Mutational analysis of a minibinder against a DUF192 domain-containing protein

The binder covered a surface of a DUF192 domain-containing protein from Rhodospirillales that comprised a largely hydrophobic N-terminal helix and loops bearing aromatic, polar and charged side chains. All structures and effects on binding were computed estimates, and none was measured.

Target sequence: MLKRIFLGLTLISLISGTSMPPVLAQSSSGVRFERSSLAIQTASKSHKFSIEIASTERQQQHGLMFRRRMAADAGMLFIYPVPQVITMWMKNTYIPLDMLFIGPDGTIVSIVQRAIPGSLETISSTEPAIAVLEVNGGTVSRLKIKRGDRINYPAFQGTR

Starting binder, 91 residues: SEEIRRLIKELKRLGKEIIRLIKEVKKKGLPKLSEEDKAEVEAEMKKAKVLARLAISGELKVGGAADEEFYRASRDQFKRIIKALRELKAL

Here is the predicted structure of the unmutated complex.
């Protein structure tokens, strides 16, 4: 009963036709992202990631849309000017993602695992966050990332 | 646009209903559920409460790419949440 209540209501998908996603060249829509790196510090280990930065509204609106693959140690860091409840969705996103919501001090304050490709369902941080790190779906489980783990990146207070 | 304004107004009403239903479910309790199932319900209600509060305050948005389609999808999501809360209340 409980699983039916949550599962049956979260998967409403309309087949909008037989066409592929818009013909726009994916990732080449004129939106560019600076590259950098960060580390996810779990209880046992530090994990380095190669990231793209989404700091402008245009970059954040585009995100990882239309990407067909992403390397296991790659991700996108969305950075906002002030702490807020951040909302995301999976519109035009072809790969499953894990979302790590990050507080101003670099602490992971909430986690969403395996967000469904193409879903228009709104996803939010359950607490105010200053950033979101999007990585491949399954990364949180594989690396045993938990709330309270830290993201080491220069933009966060308490950076070492 | 006028349609987005109508959707935002509807989302505020649906958000208030979600908050009301969450209070009713918590007041009734969930005596027929295992502790594990209760924990899952509480987690889902917490997420629903966050979204409802954003809609009520007029702050529900996702980037600039989510004009009318975002608000339509949010409305449909809120209706599904309301249905789920009513089913929980009926247990």
């Amino acid at each position: 009963m409980l699983k039916r209540i949550f599962l049956g209501l979260t998967l409403i998908s309309l087949i909008s036709g037989t066409s592929m996603p818009p013909v726009l060249a994916q990732s080449s829509s004129g939106v560019r992202f600076e590259r950098s790196s960060l580390a996810i510090q779990t209880a046992s280990k530090s994990h380095k990631f190669s990231i793209e930065i989404a700091s402008t509204e245009r970059q954040q609106q585009h995100g990882l849309m239309f990407r067909r693959r992403m390397a296991a140690d790659a991700g996108m860091l969305f950075i906002y000017p002030v702490p807020q409840v951040i909302t995301m969705w999976m519109k035009n996103t072809y790969i499953p993602l894990d979302m790590l919501f990050i507080g101003p001090d670099g602490t992971i304050v909430s986690i969403v695992q395996r967000a469904i490709p193409g879903s228009l369902e709104t996803i939010s941080s359950t607490e105010p966050a200053i950033a979101v790190l999007e990585v491949n779906g399954g990364t949180v489980s594989r690396l045993k990332i938990k709330r309270g783990d830290r993201i080491n990146y220069p933009a966060f207070q308490g950076t070492r | 646009s006028e349609e987005i304004r109508r959707l935002i107004k509807e989302l505020k009403r649906l958000g208030k209903e979600i908050i009301r239903l969450i209070k009713e479910v918590k007041k009734k309790g969930l005596p027929k559920l295992s502790e594990e199932d209760k924990a899952e319900v509480e987690a889902e209600m917490k997420k629903a409460k966050v979204l409802a509060r954003l809609a009520i305050s007029g702050e529900l948005k996702v980037g600039g790419a989510a004009d009318e389609e975002f608000y339509r999808a949010s409305r449909d999501q809120f209706k599904r949440i309301i249905k789920a809360l009513r089913e929980l209340k009926a247990l």

Each round mutated the baseline, meaning the best binder so far.

1. The mutation p.Phe70Val shortened a helix 3 side chain that lay against target Trp89 and Thr122. It was predicted to compromise affinity severely. No reliable binding arrangement emerged, suggesting that valine could not fill the space occupied by the ring.

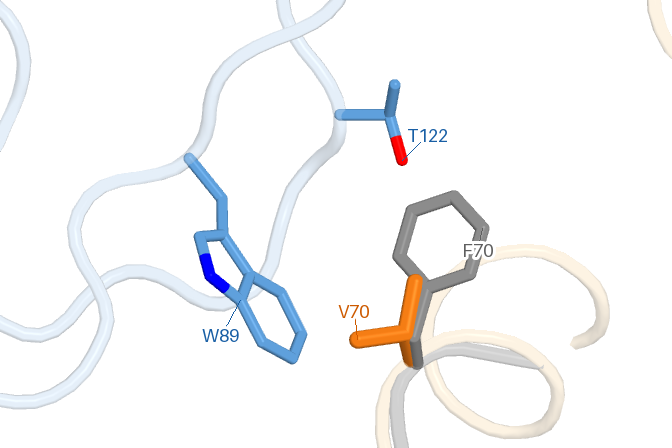
p.Phe70Val, overlaid on the earlier pose beside target Trp89 and Thr122, with the old side chain gray, the new one orange and target residues blue. Only one of the repeated predictions is pictured each time, with dashes for its possible hydrogen bonds; the text goes by what most predictions agree on, which may be fewer bonds.

2. In helix 3, p.Ala90Lys replaced a residue with no consistent target contact. Predicted binding went up, and the variant became the baseline. The lysine also lacked a lasting partner, so contacts did not explain the gain.

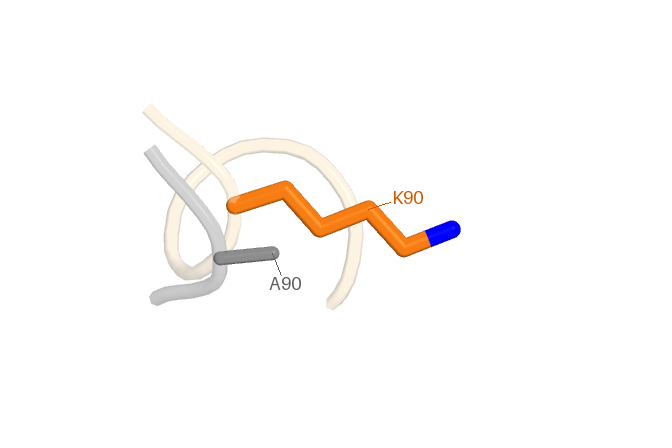
p.Ala90Lys, with no target residue near enough to be drawn.

3. The pair p.Val62Phe/p.Glu87Phe altered a loop valine resting on target Met88 and Trp89 and a helix 3 glutamate resting on target Ile5. These substitutions greatly reduced predicted affinity. Phe87 still touched Ile5, while Phe62 met target Gln61 and Trp89 but left Met88. The ring may have fitted the valine's site poorly, although neither change was tested alone.

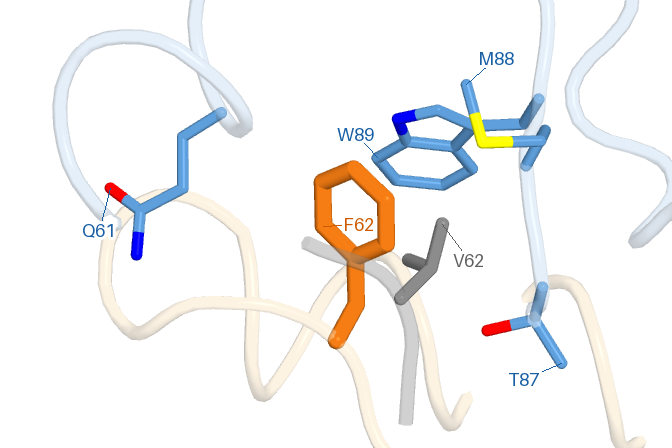
p.Val62Phe with target Gln61, Thr87, Met88 and Trp89.

4. In p.Lys46Met/p.Glu69Asp, the original lysine touched target Thr126, and the glutamate formed a salt bridge with target Lys91 while lying against Leu120. The computed verdict was strongly destabilizing for binding. Met46 had no regular partner, Asp69 retained the bridge without reaching Leu120, and binder Val62 lost target Met88. Preserving the bridge was apparently insufficient to offset the lost packing.

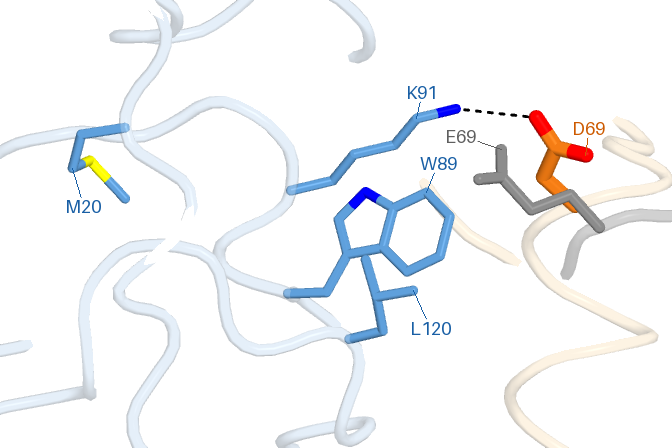
p.Glu69Asp with target Trp89, Lys91 and Leu120.

5. With p.Phe70Leu/p.Arg80Asn, the binder gave up a ring against target Trp89 and an arginine that touched target Leu9 and paired with Glu121. Interaction was predicted to be heavily disfavoured, and no dependable pose was found. Loss of the charge may have contributed, while the result agreed with round 1 in suggesting that a smaller aliphatic residue could not replace Phe70.

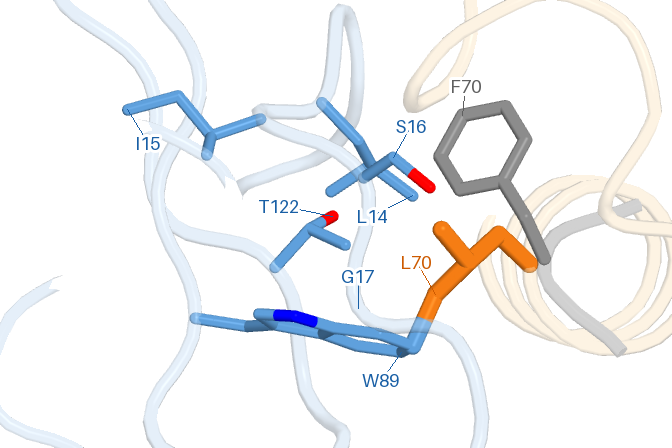
p.Phe70Leu with target residues including Trp89 and Thr122.

6. The helix 2 mutations p.Lys46Arg/p.Val50Gly affected a lysine against target Thr126 and a valine that grazed target Val85 and Ser124 to Thr126. They sharply compromised predicted affinity, leaving the binder's placement uncertain. Glycine removes side-chain packing and tends to destabilize helices, making it a plausible cause, though the arginine could not be excluded.

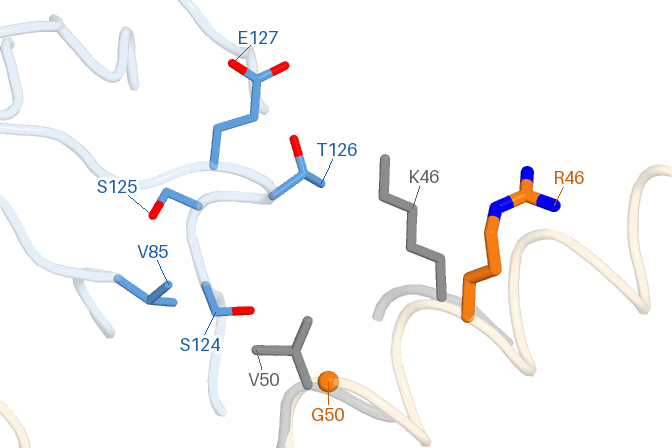
p.Lys46Arg/p.Val50Gly with target Val85 and Ser124 to Glu127.

7. The pair p.Val50Ile/p.Gly63Lys changed the same valine and a loop glycine whose backbone hydrogen-bonded to target Gln61. Modelled binding rose, and both mutations entered the baseline. Ile50 settled against target Thr126, and Lys63 against target Gln60. Isoleucine's extra carbon may have closed a small gap, while lysine offered a side chain where there had been none.

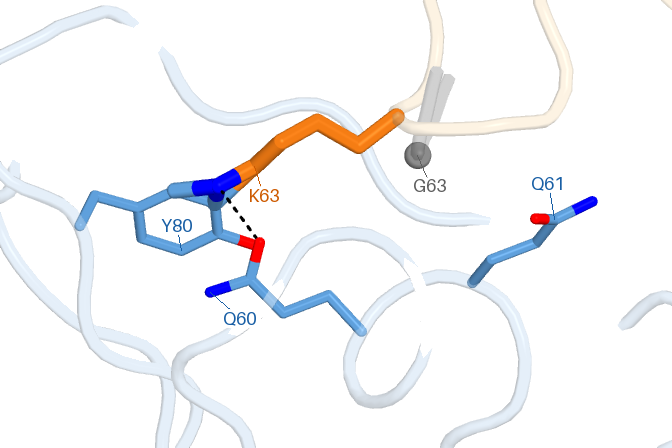
p.Gly63Lys with target Gln60, Gln61 and Tyr80.

8. In p.Val62Leu/p.Glu69Gln, the outgoing valine contacted target Met88 and Trp89, and the glutamate paired with target Lys91. The substitutions reduced predicted affinity. Leu62 kept both partners, but Gln69 exchanged the salt bridge for a hydrogen bond, and binder Lys63 left target Gln60. Weaker electrostatic attraction was a likely, though unisolated, contributor.

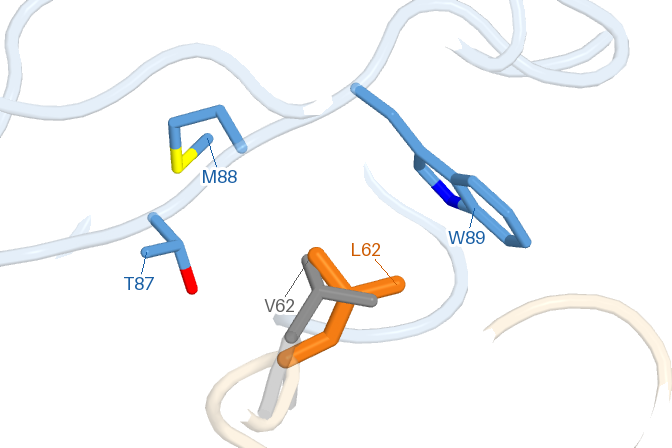
p.Val62Leu with target Thr87, Met88 and Trp89.

9. The mutation p.Glu44Ala truncated a helix 2 residue that only brushed target Phe6 and Thr10. It was computed to be highly destabilizing for binding, and no convincing complex formed. Such light contacts did not readily explain so large an effect.

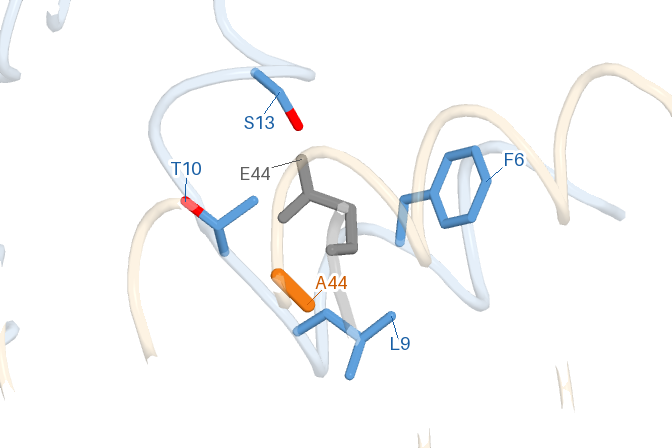
p.Glu44Ala, overlaid on the earlier pose beside target Phe6, Leu9, Thr10 and Ser13.

10. The pair p.Ile50Val/p.Gly64Tyr reverted the isoleucine against target Thr126 and replaced a loop glycine that skimmed target Glu57 and Gln61. Under this variant, interaction was predicted to be disfavoured. Tyr64 lay against both residues and made a backbone hydrogen bond to Gln61, but Val50 made only glancing contact. The additions perhaps failed to repay looser packing at position 50 or lost loop flexibility.

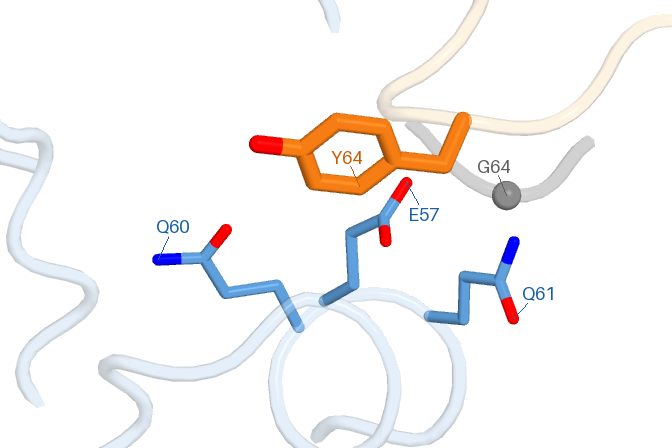
p.Gly64Tyr with target Glu57, Gln60 and Gln61.

11. In helix 3, p.Arg80Lys/p.Glu87Lys replaced an arginine paired with target Glu121 and a glutamate that by then had no persistent contact. The mutations boosted predicted affinity and were carried forward. Lys80 preserved the salt bridge, and Lys87 rested on target Ile5. Lysine's hydrocarbon stem may have suited that hydrophobic helix, although credit could not be divided between the changes.

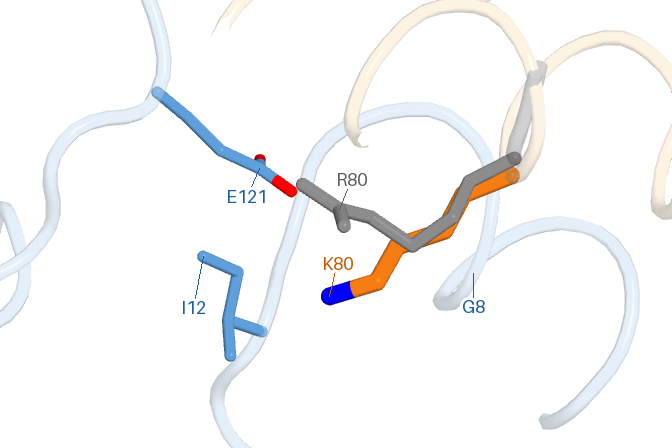
p.Arg80Lys with target Gly8, Ile12 and Glu121.

12. The loop mutations p.Glu59Lys/p.Gly64Ser involved a glutamate without a stable target partner and the glycine near target Glu57 and Gln61. Predicted binding fell steeply. Lys59 found no partner, and Ser64 only grazed target Glu57 and Gln60. Binder Lys63 lost its backbone hydrogen bond to target Thr87 and its contact with Met88, suggesting a disturbed loop.

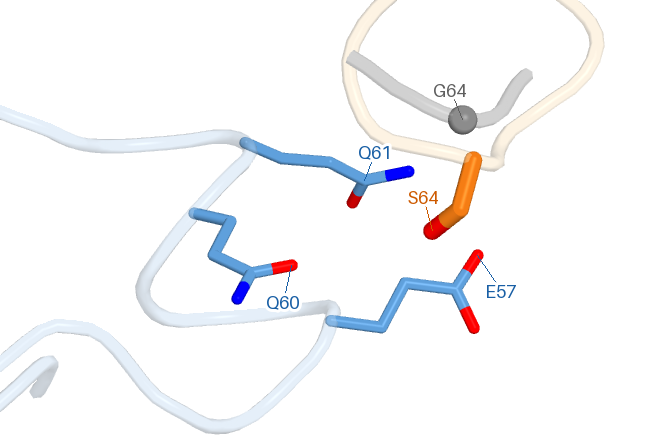
p.Gly64Ser with target Glu57, Gln60 and Gln61.

13. In p.Gly64Ser/p.Ile82Ala, the same glycine changed alongside a helix 3 isoleucine with no sustained target contact. The substitutions greatly reduced modelled affinity. Ser64 met target Glu57, Ala82 remained out of contact, and the binder shifted, its Leu88 leaving target Ile5. Every variant lacking Gly64 had fared worse, hinting that the loop needed glycine's conformational freedom, though Ala82 might also have weakened the fold.

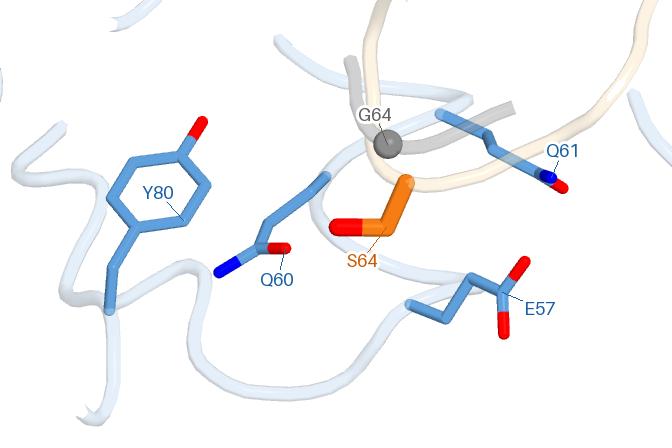
p.Gly64Ser with target Glu57, Gln60, Gln61 and Tyr80.

14. The pair p.Asp37Asn/p.Glu59Lys altered a helix 2 aspartate at the fringe of target Lys3 and the unpartnered loop glutamate. The computed effect on binding was destabilizing. Neither position changed its contacts. Despite new packing elsewhere, binder Lys61 lost its backbone hydrogen bond to target Thr87, and binder Lys80 its bridge to target Glu121. The altered charges may have acted indirectly.

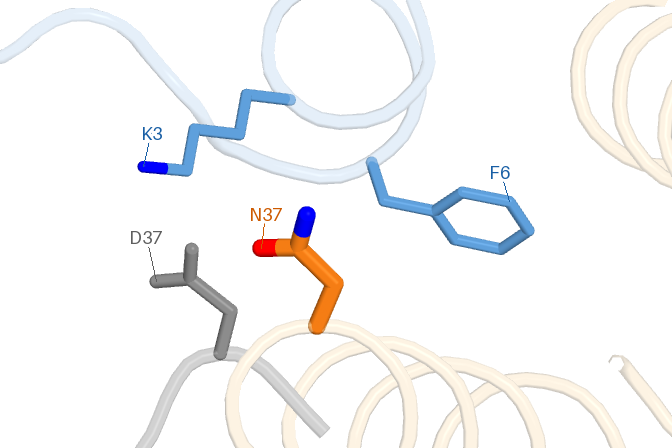
p.Asp37Asn with target Lys3 and Phe6.

15. With p.Ile50Leu/p.Ile81Phe, the replaced isoleucines lay respectively against target Thr126 and marginally on target Leu9. Interaction was expected to be disfavoured. Leu50 touched target Val85 instead, and Phe81 made no lasting contact. Hydrogen bonds from binder Lys61 and Gln77 to target Thr87 and Thr122 disappeared, suggesting that side-chain shape mattered beyond hydrophobicity.

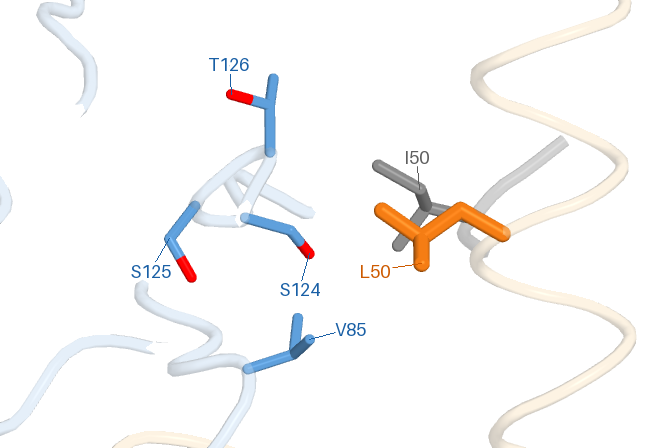
p.Ile50Leu with target Val85, Ser124, Ser125 and Thr126.

16. The mutations p.Leu54Tyr/p.Ser74Gln enlarged residues that lightly touched the target, the leucine at Val85 and Thr87 and the serine at Thr122. They were predicted to compromise affinity severely, and the binder could not be placed with confidence. Either larger side chain might have crowded the interface.

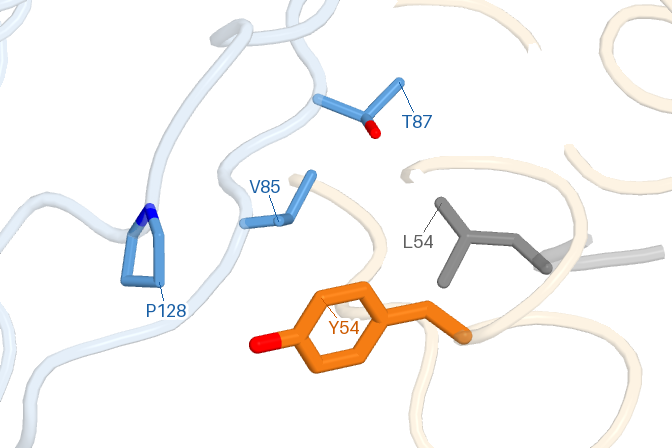
p.Leu54Tyr with target Val85, Thr87 and Pro128.

17. The pair p.Ile50Tyr/p.Glu69Ile replaced the isoleucine on target Thr126 and the glutamate that bridged to target Lys91 and touched Leu120. Predicted binding dropped sharply, with no credible pose. Tyrosine was possibly too bulky, and isoleucine could not form the salt bridge.

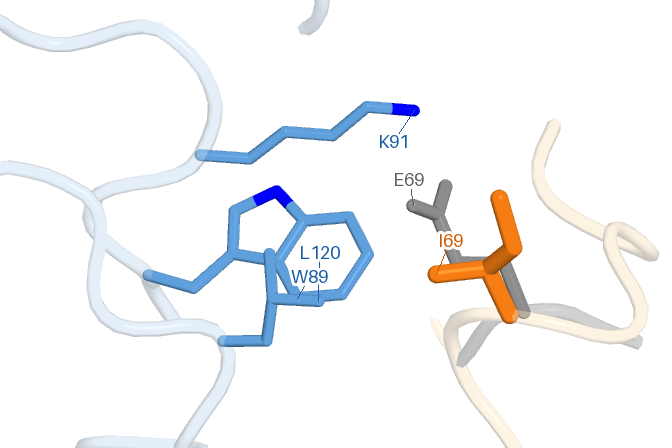
p.Ile50Tyr/p.Glu69Ile is represented by p.Glu69Ile, overlaid on the earlier pose beside target Trp89, Lys91 and Leu120.

The best design was that of round 11, carrying p.Val50Ile/p.Gly63Lys/p.Arg80Lys/p.Glu87Lys/p.Ala90Lys. Its interface was modelled with confidence, and its predicted binding far exceeded that of the starting binder.

Final sequence: SEEIRRLIKELKRLGKEIIRLIKEVKKKGLPKLSEEDKAEVEAEMKKAKILARLAISGELKVKGAADEEFYRASRDQFKKIIKALRKLKKL

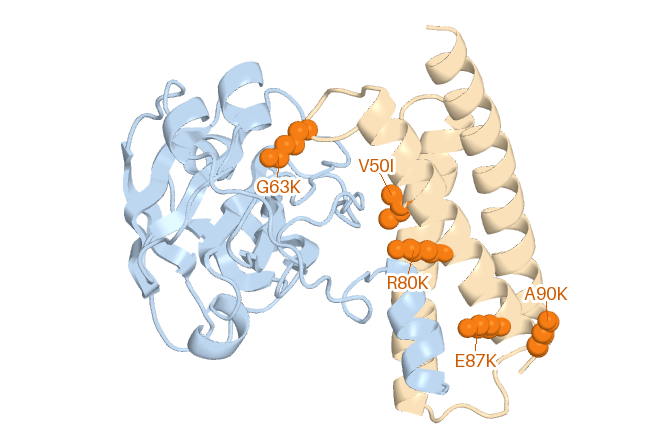
The final complex, with the target pale blue, the binder pale orange and side chains differing from the start as orange spheres.

The predictions favoured a binder that enclosed target Trp89 with aromatic Phe70, compact Val62 and Lys63, while the backbones of binder Lys61 and Lys63 hydrogen-bonded to target Thr87. They also favoured complementary charges, with binder Glu69, Lys80 and Lys46 opposite target Lys91, Glu121 and Glu127, respectively. Isoleucine at binder position 50 appeared to suit target Thr126, and binder Gln77 bonded to the backbone of target Thr122. On the N-terminal helix, target Ile5 and Phe6 were covered by the hydrocarbon of binder Val41, Lys87, Leu88 and Leu91.

The models argued most directly against shrinking binder Phe70 or Glu44, and for Lys90 despite its lack of contacts. Less certainly, since the evidence came from paired mutations, they advised against shortening or neutralizing Glu69, replacing Gly64, introducing Lys59, or placing bulky rings at binder positions 50, 54 and 62.